Client: The target is holo-[acyl-carrier-protein] synthase from a Marinimicrobia bacterium.

Target sequence: MKPESNKVGTDIVEVSRIRQLANEHGERFYRHVYTEAEVKWCQGRAVPAMHLAGRFAAKEAVKKALLASGEENIPLSGIEIIRQEGCPPEVSLHLDLIRPYHCQVSISHTDSLATAVAIVAPQ

Starting minibinder: NPLLIAINEIIDAIIRALLLIPEPEDASGPKSKKEIEEEEKFYNKLLADFYDLDDSVEAAIKAAQ

A model of the two together, with the target as the first chain:
């Protein structure tokens, strides 16, 4: 049996920097980083930049863990963070990967920062 | 398309560079507020240029189909 370990990724992002990117670049920023569903969900919140930053941190955490697992060419828009009311965030991958993975992510915010941790397990 | 993949990787790198620039209000680091603001302008312009390139390459691929 070949031992394969889980990989961990983490990221921290300033909400103000995400707000600046969204303000300066608009749809071009959104489409390169997020899915349409993610943008729609975040823009429905009271403070969209806070939630956009949370998803950015989560996507980066997942990407780092996937890269550590030996994957390449990981556009952030291919890592979807799905949030249902009353449920923790879930990860859906829309990527052409070498192998399947189970991904888990946890996200935290303050007014100024968003952070996430991800665990990526090869199947 | 390998060219679009490479452009996207560069776009991602520019975004990461912008996220790492310290806030101008904290001028206690090695860079002055003015230097931080000039760096922000530089990377934002670079990002816009690469978004334009990405659009142009996508249009050229579509026209060749």
């Amino acid at each position: 049996m070949k031992p394969e370990s889980n990989k961990v990724g983490t990221d921290i992002v300033e909400v103000s920097r995400i707000r600046q990117l969204a303000n300066e670049h608009g749809e071009r920023f959104y489409r390169h980083v997020y899915t349409e569903a993610e943008v729609k969900w975040c823009q429905g919140r009271a403070v969209p930049a806070m939630h956009l930053a949370g998803r950015f941190a989560a996507k980066e955490a997942v990407k780092k863990a996937l890269l550590a697992s030996g994957e390449e060419n990981i556009p952030l828009s291919g890592i979807e963070i799905i949030r249902q009311e009353g449920c923790p965030p879930e990860v859906s991958l829309h990527l052409d990967l070498i192998r399947p993975y189970h991904c888990q992510v946890s996200i935290s915010h303050t007014d100024s920062l968003a952070t996430a941790v991800a665990i990526v397990a090869p199947q | 398309n390998p060219l679009l993949i490479a452009i996207n990787e560069i776009i991602d790198a520019i975004i990461r560079a912008l996220l790492l620039i310290p806030e101008p209000e904290d001028a206690s680091g090695p860079k002055s507020k003015k230097e931080i603001e000039e760096e922000e302008k530089f990377y934002n312009k670079l990002l816009a240029d690469f978004y334009d390139l990405d659009d142009s390459v996508e249009a050229a691929i579509k026209a060749a189909q």

Consultant: Every structure and every effect on binding described here comes from computation, with no experimental measurement behind it.

Client: The first round makes L18F in the binder's first helix, where L18 only grazes the target's R17 and L21. What happens?

Consultant: It is expected to hurt badly. No reliable bound arrangement emerges, so there are no new contacts to explain why. The starting design remains the current lead.

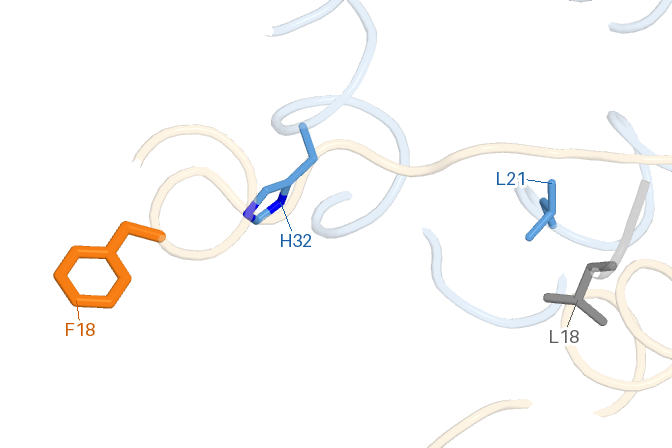
L18F overlaid on the earlier pose near target L21 and H32, with the old side chain gray, the new one orange and target residues blue. The close-ups each come from a single predicted structure, whose polar contacts are dashed; the discussion ignores those that don't recur across predictions.

Client: What about E23L in the binder's loop? E23 forms a salt bridge with target R17 and a hydrogen bond to target S16, but lies near the target's like-charged E14.

Consultant: This is also expected to hurt greatly, leaving the binder's placement uncertain. Leucine can form neither polar bond, and in this sequence that may outweigh relief from the repulsion.

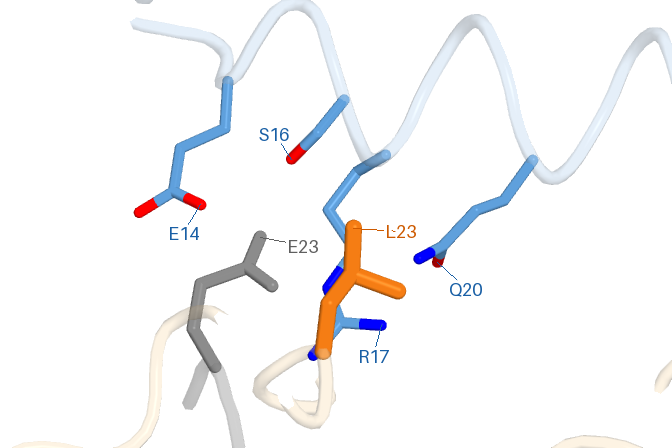
E23L overlaid on the earlier pose, beside target E14, S16, R17 and Q20.

Client: Round three is A48D in the second helix, where alanine just brushes the target's H25 and R28.

Consultant: Predicted binding is about unchanged. D48 gains a hydrogen bond to target H25, and binder L18 settles against target L21, but these bring no clear benefit, and the mutation is not kept.

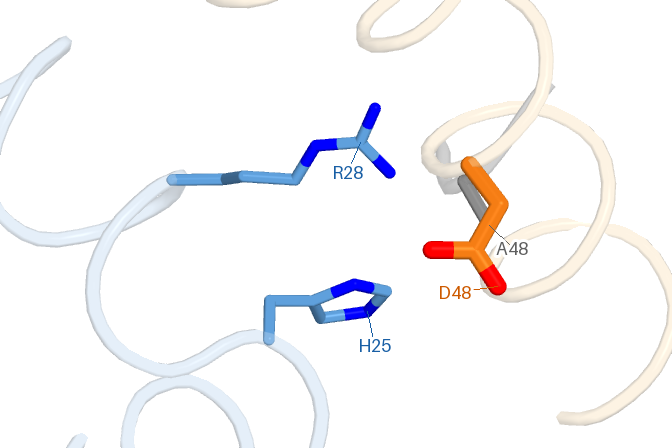
A48D beside target H25 and R28.

Client: And D12N/L19I/L47S? In the first helix, D12 pairs with target K63, and L19 rests against target R17, L21 and F56. In the second, L47 leans on target H25.

Consultant: Together they are expected to hurt severely, and no dependable complex results. Removing a charge, moving a branch point and shrinking a nonpolar side chain could each contribute, but their effects cannot be separated.

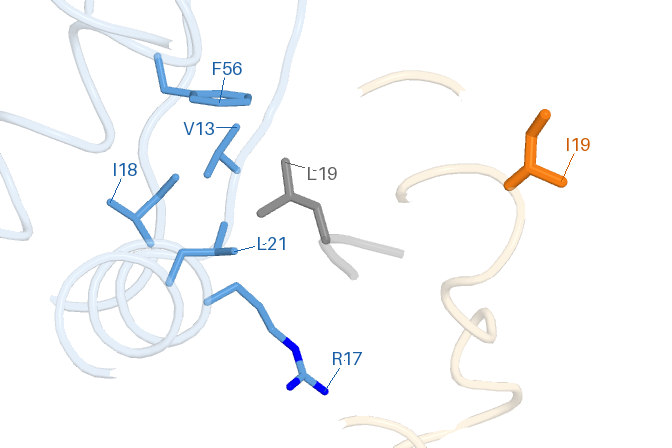
L19I overlaid on the earlier pose, among target V13, R17, I18, L21 and F56.

Client: Round five makes A48S/Y51F/D55E along the second helix. A48 skims target H25 and R28, Y51 lies against target H25, R28 and H32, and D55 forms salt bridges with target R28 and R31.

Consultant: Conservative as they look, these mutations are expected to hurt a great deal. The binder has no trustworthy placement. A longer acid at 55 might meet the arginines poorly, though nothing isolates that change.

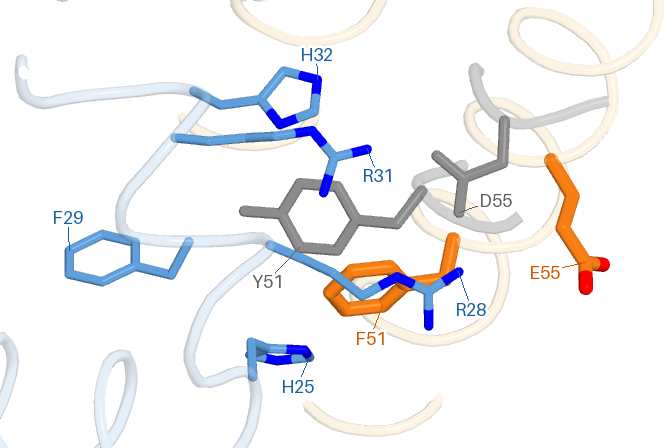
Y51F and D55E overlaid on the earlier pose, near target H25, R28, F29, R31 and H32.

Client: How does L47V fare alone, given that the leucine sits against target H25?

Consultant: It is expected to hurt sharply, with no clear binding mode. Valine is still nonpolar, but it is shorter and less suited to a helix, so it may fail to reach the histidine ring.

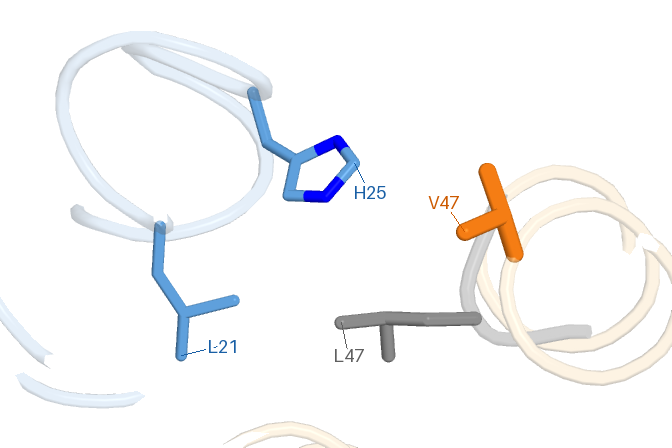
L47V beside target L21 and H25.

Client: Round seven is R16N in the first helix. The arginine makes only faint contact with target E60.

Consultant: That is expected to hurt heavily, and the complex becomes uncertain. So slight a contact doesn't explain the result. Lost positive charge or asparagine's weaker tendency to form helices might matter.

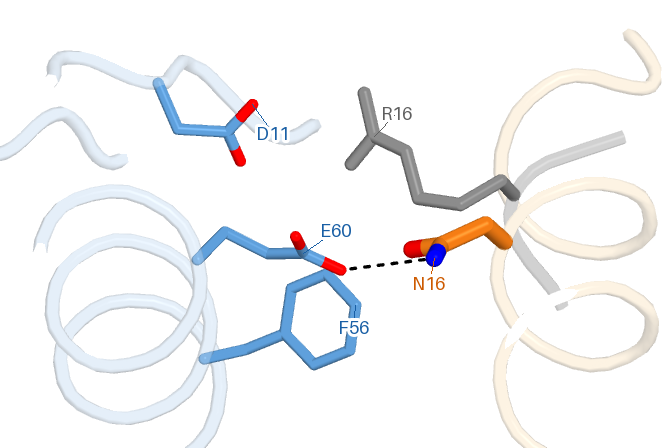
R16N near target D11, F56 and E60.

Client: What of I5S/L47S/A48M? I5, early in the first helix, touches target N73. L47 meets target H25, and A48 lightly contacts target H25 and R28.

Consultant: The set is expected to hurt badly, so the starting design is still the current lead. Without a credible complex the cause is unclear, though both serines give up nonpolar surface that could support packing.

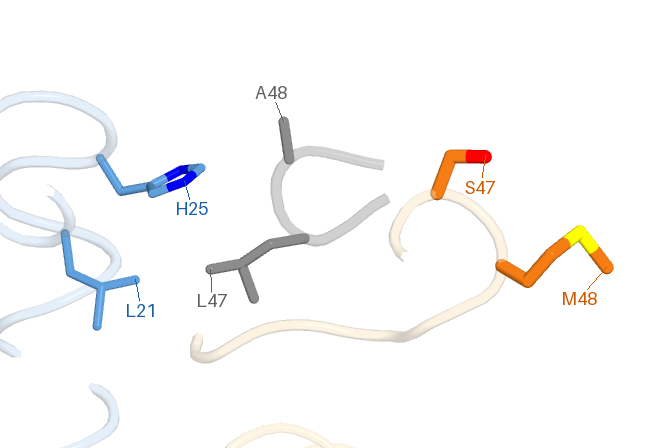
L47S and A48M overlaid on the earlier pose, beside target L21 and H25.

Client: Round nine combines E23L/A48D/Y51F. E23 bonds to target S16 and R17 near target E14, A48 grazes target H25 and R28, and Y51 contacts target H25, R28 and H32.

Consultant: This is expected to help greatly, and it becomes the current lead. L23 packs against target E14 and R17, and D48 hydrogen-bonds to target H25. F51 keeps the ring's contacts and adds a backbone hydrogen bond to target R28. The target's H32 trades its hydrogen bond with binder D54 for bonds with binder N8 and D12.

Less repulsion at the loop and a better fit around H32 may contribute, but no single mutation earns the credit. E23L alone is unfavorable, A48D alone is neutral, and Y51F appears earlier in an unfavorable set, so the benefit seems to depend on context.

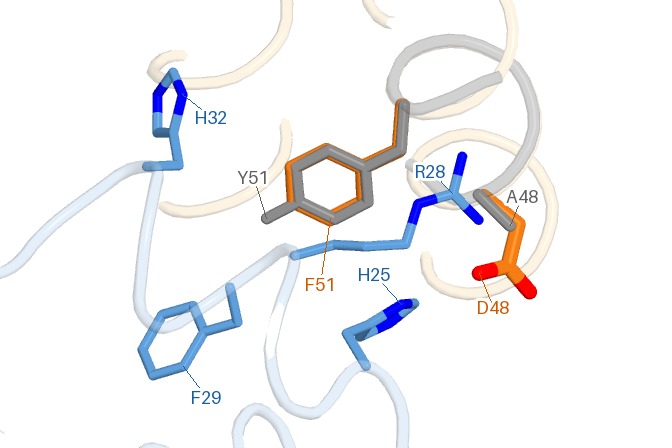
Y51F and A48D beside target H25, R28, F29 and H32.

Client: On that new lead, what does N44H do? This second-helix asparagine hydrogen-bonds to target H25.

Consultant: Little difference is expected, and the lead stands. Histidine preserves the bond and packs against target E24, while binder L19 loses contact with target L21. The gain and loss may cancel.

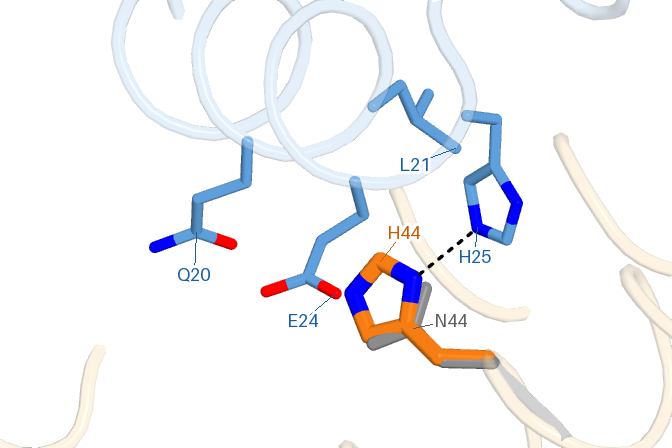
N44H near target Q20, L21, E24 and H25.

Client: Round eleven is D12Q/L19Y/D48S. D12 bonds to target H32 and K63, L19 nestles against target R17, L21 and F56, and D48 bonds to target H25.

Consultant: These are expected to hurt severely, giving no convincing complex. Tyrosine may be too large for the leucine's site, and glutamine cannot form the salt bridge, but the blame can't be assigned.

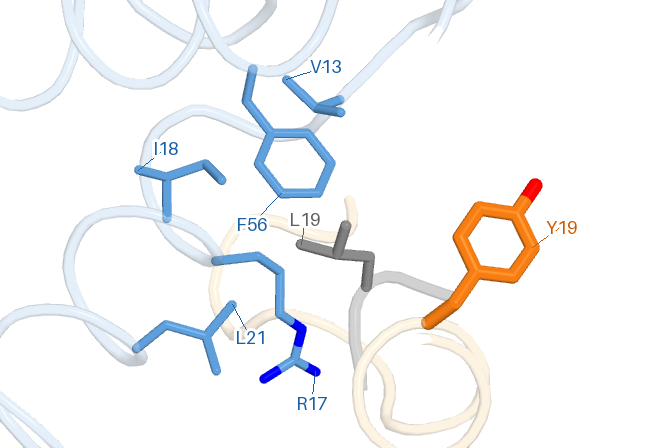
L19Y overlaid on the earlier pose, among target V13, R17, I18, L21 and F56.

Client: And L19E/L23E/F51Q? L19 contacts target R17, L21 and F56, L23 lies on target E14 and R17, and F51 covers target H25, R28 and H32.

Consultant: Expect this to hurt predicted binding greatly. No reliable arrangement is found. Each mutation makes a packing side chain polar, and a charge beside the target's nonpolar L21 and F56 could be especially costly.

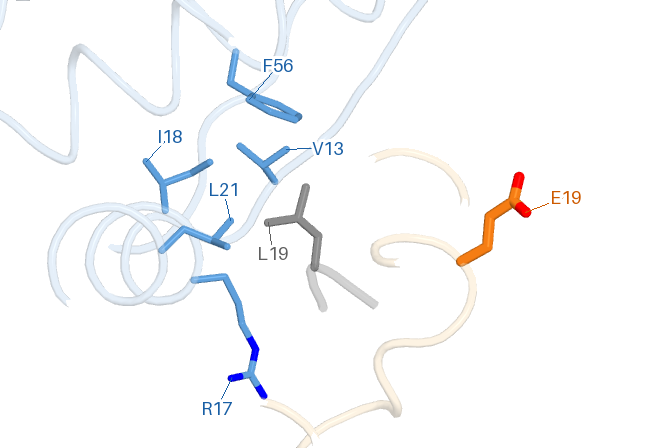
L19E overlaid on the earlier pose, among target V13, R17, I18, L21 and F56.

Client: Round thirteen makes P24I/F51A/D55E. The loop's P24 hardly reaches target R17, F51 sits against target H25, R28 and H32, and D55 now pairs with target R28.

Consultant: The combination is expected to hurt a lot, and the binder's position is unresolved. Losing the aromatic ring is a plausible cause, although replacing proline may loosen the loop, and the longer acid may also play a part.

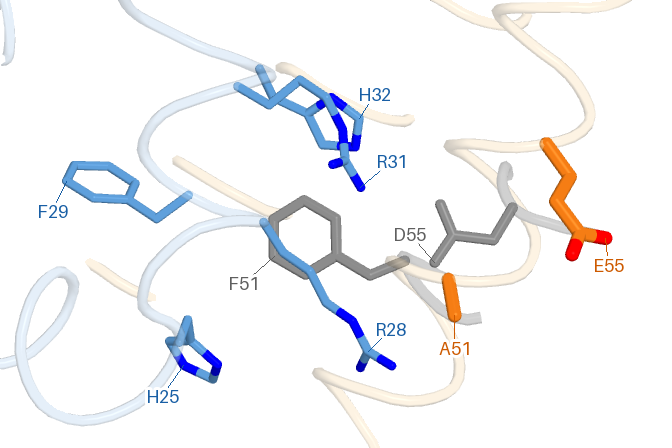
F51A and D55E near target H25, R28, F29, R31 and H32.

Client: What about D12E by itself? The aspartate has a hydrogen bond to target H32 and a salt bridge with target K63.

Consultant: Even with the charge preserved, it is expected to hurt badly. There is no dependable structure to inspect, but the result suggests that reach matters: an extra methylene may misplace the carboxylate between its partners.

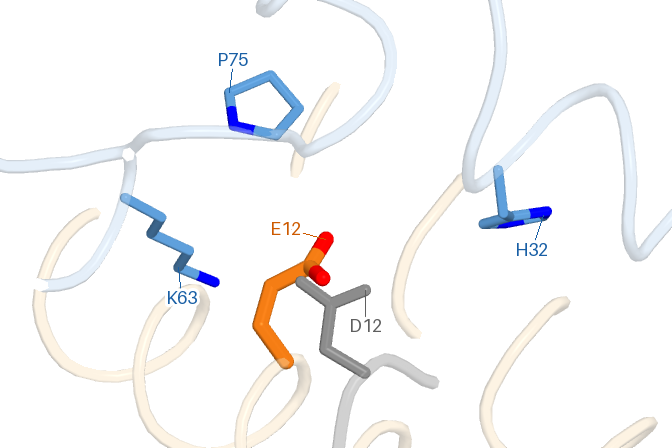
D12E beside target H32, K63 and P75.

Client: Round fifteen is I11Y/I15V/R16Y in the first helix. I11 touches target H32, and I15 touches target F29 and F56. In the current lead, R16 pairs with target D11 near the target's like-charged K64.

Consultant: They are expected to hurt heavily, with no clear bound arrangement. Valine may leave a gap at the phenylalanines, while the tyrosines add bulk and remove a salt bridge. Any of these could be responsible.

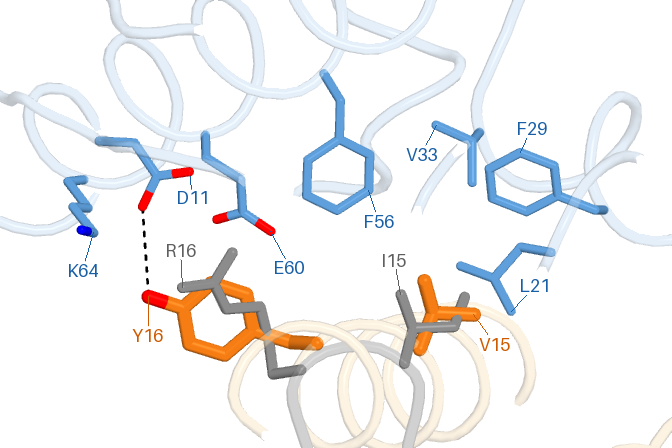
I15V and R16Y near target D11, F29, F56, E60 and K64.

Client: How does D52T do? This second-helix aspartate forms a salt bridge with target R28.

Consultant: It is expected to be roughly neutral and isn't carried forward. T52 hydrogen-bonds to the same arginine, which may be an adequate substitute. Elsewhere, binder R16 pairs with target E60 and binder F51 reaches target F29, while binder D48 loses its bond to target H25.

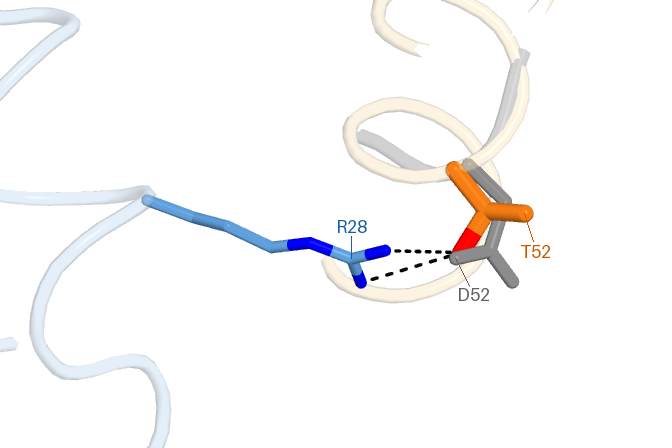
D52T beside target R28.

Client: Round seventeen is L47Q, at the leucine resting on target H25.

Consultant: It is expected to hurt sharply, leaving no trustworthy complex. Alongside valine and the sets containing serine, this suggests that the position needs both leucine's reach and its nonpolar character.

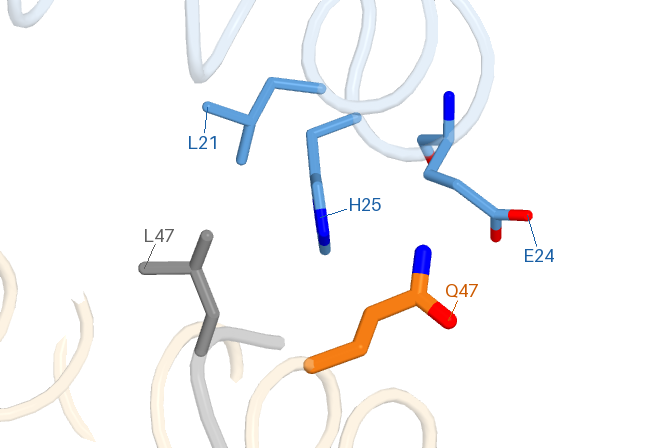
L47Q overlaid on the earlier pose, near target L21, E24 and H25.

Client: What does L18F do on the current lead? L18 still only grazes target R17 and L21.

Consultant: Here it is expected to help, and the variant becomes the current lead. F18 packs against target R17, Q20 and L21. Binder N44 gains contact with target E24, although binder D48 now lies near that same negative charge. The larger ring probably covers surface that leucine scarcely reaches. Since this mutation is strongly unfavorable in the starting design, its value appears to depend on E23L/A48D/Y51F, for reasons the contacts don't reveal.

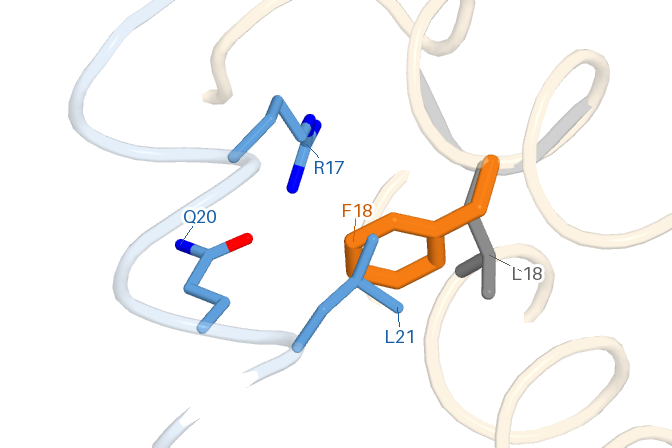
L18F beside target R17, Q20 and L21.

Client: Which design is best overall?

Consultant: The one carrying L18F/E23L/A48D/Y51F, which has a confidently modelled interface and is predicted to bind far better than the start.

Final sequence: NPLLIAINEIIDAIIRAFLLIPLPEDASGPKSKKEIEEEEKFYNKLLDDFFDLDDSVEAAIKAAQ

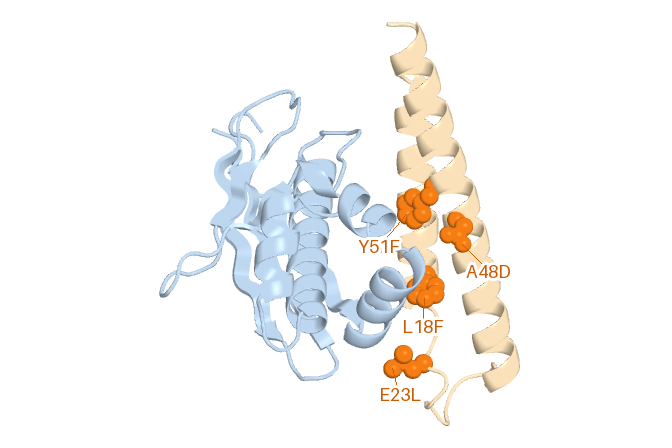
The whole final complex, with the target pale blue, the binder pale orange and side chains that differ from the start as orange spheres.

Client: So what does this target want from a binder?

Consultant: The predictions favor a nonpolar face on the first helix: I15 against target F29 and F56, L19 against target R17, I18, L21 and F56, and, in the right background, F18 beside it. On the second helix they favor leucine at 47 against target H25, and an aromatic ring at 51 across target H25, R28 and H32.

Around that packing, they favor a short acid at binder position 12, linking target H32 and K63. The target's R17 is held by binder E40 and the loop backbone at I21 and P22, with L23 alongside, while binder D55 pairs with target R28 and R31. Binder positions 44 and 52 tolerate the polar replacements tried, which retain a hydrogen bond.

The predictions argue against lengthening binder D12, replacing R16 with asparagine, or making L47 shorter or polar. Sets that alter L19 or remove the ring at 51 also fare poorly, though those effects aren't isolated. Avoid judging a mutation from a single background, because F18 and L23 are each disfavored alone, yet both belong to the best predicted design.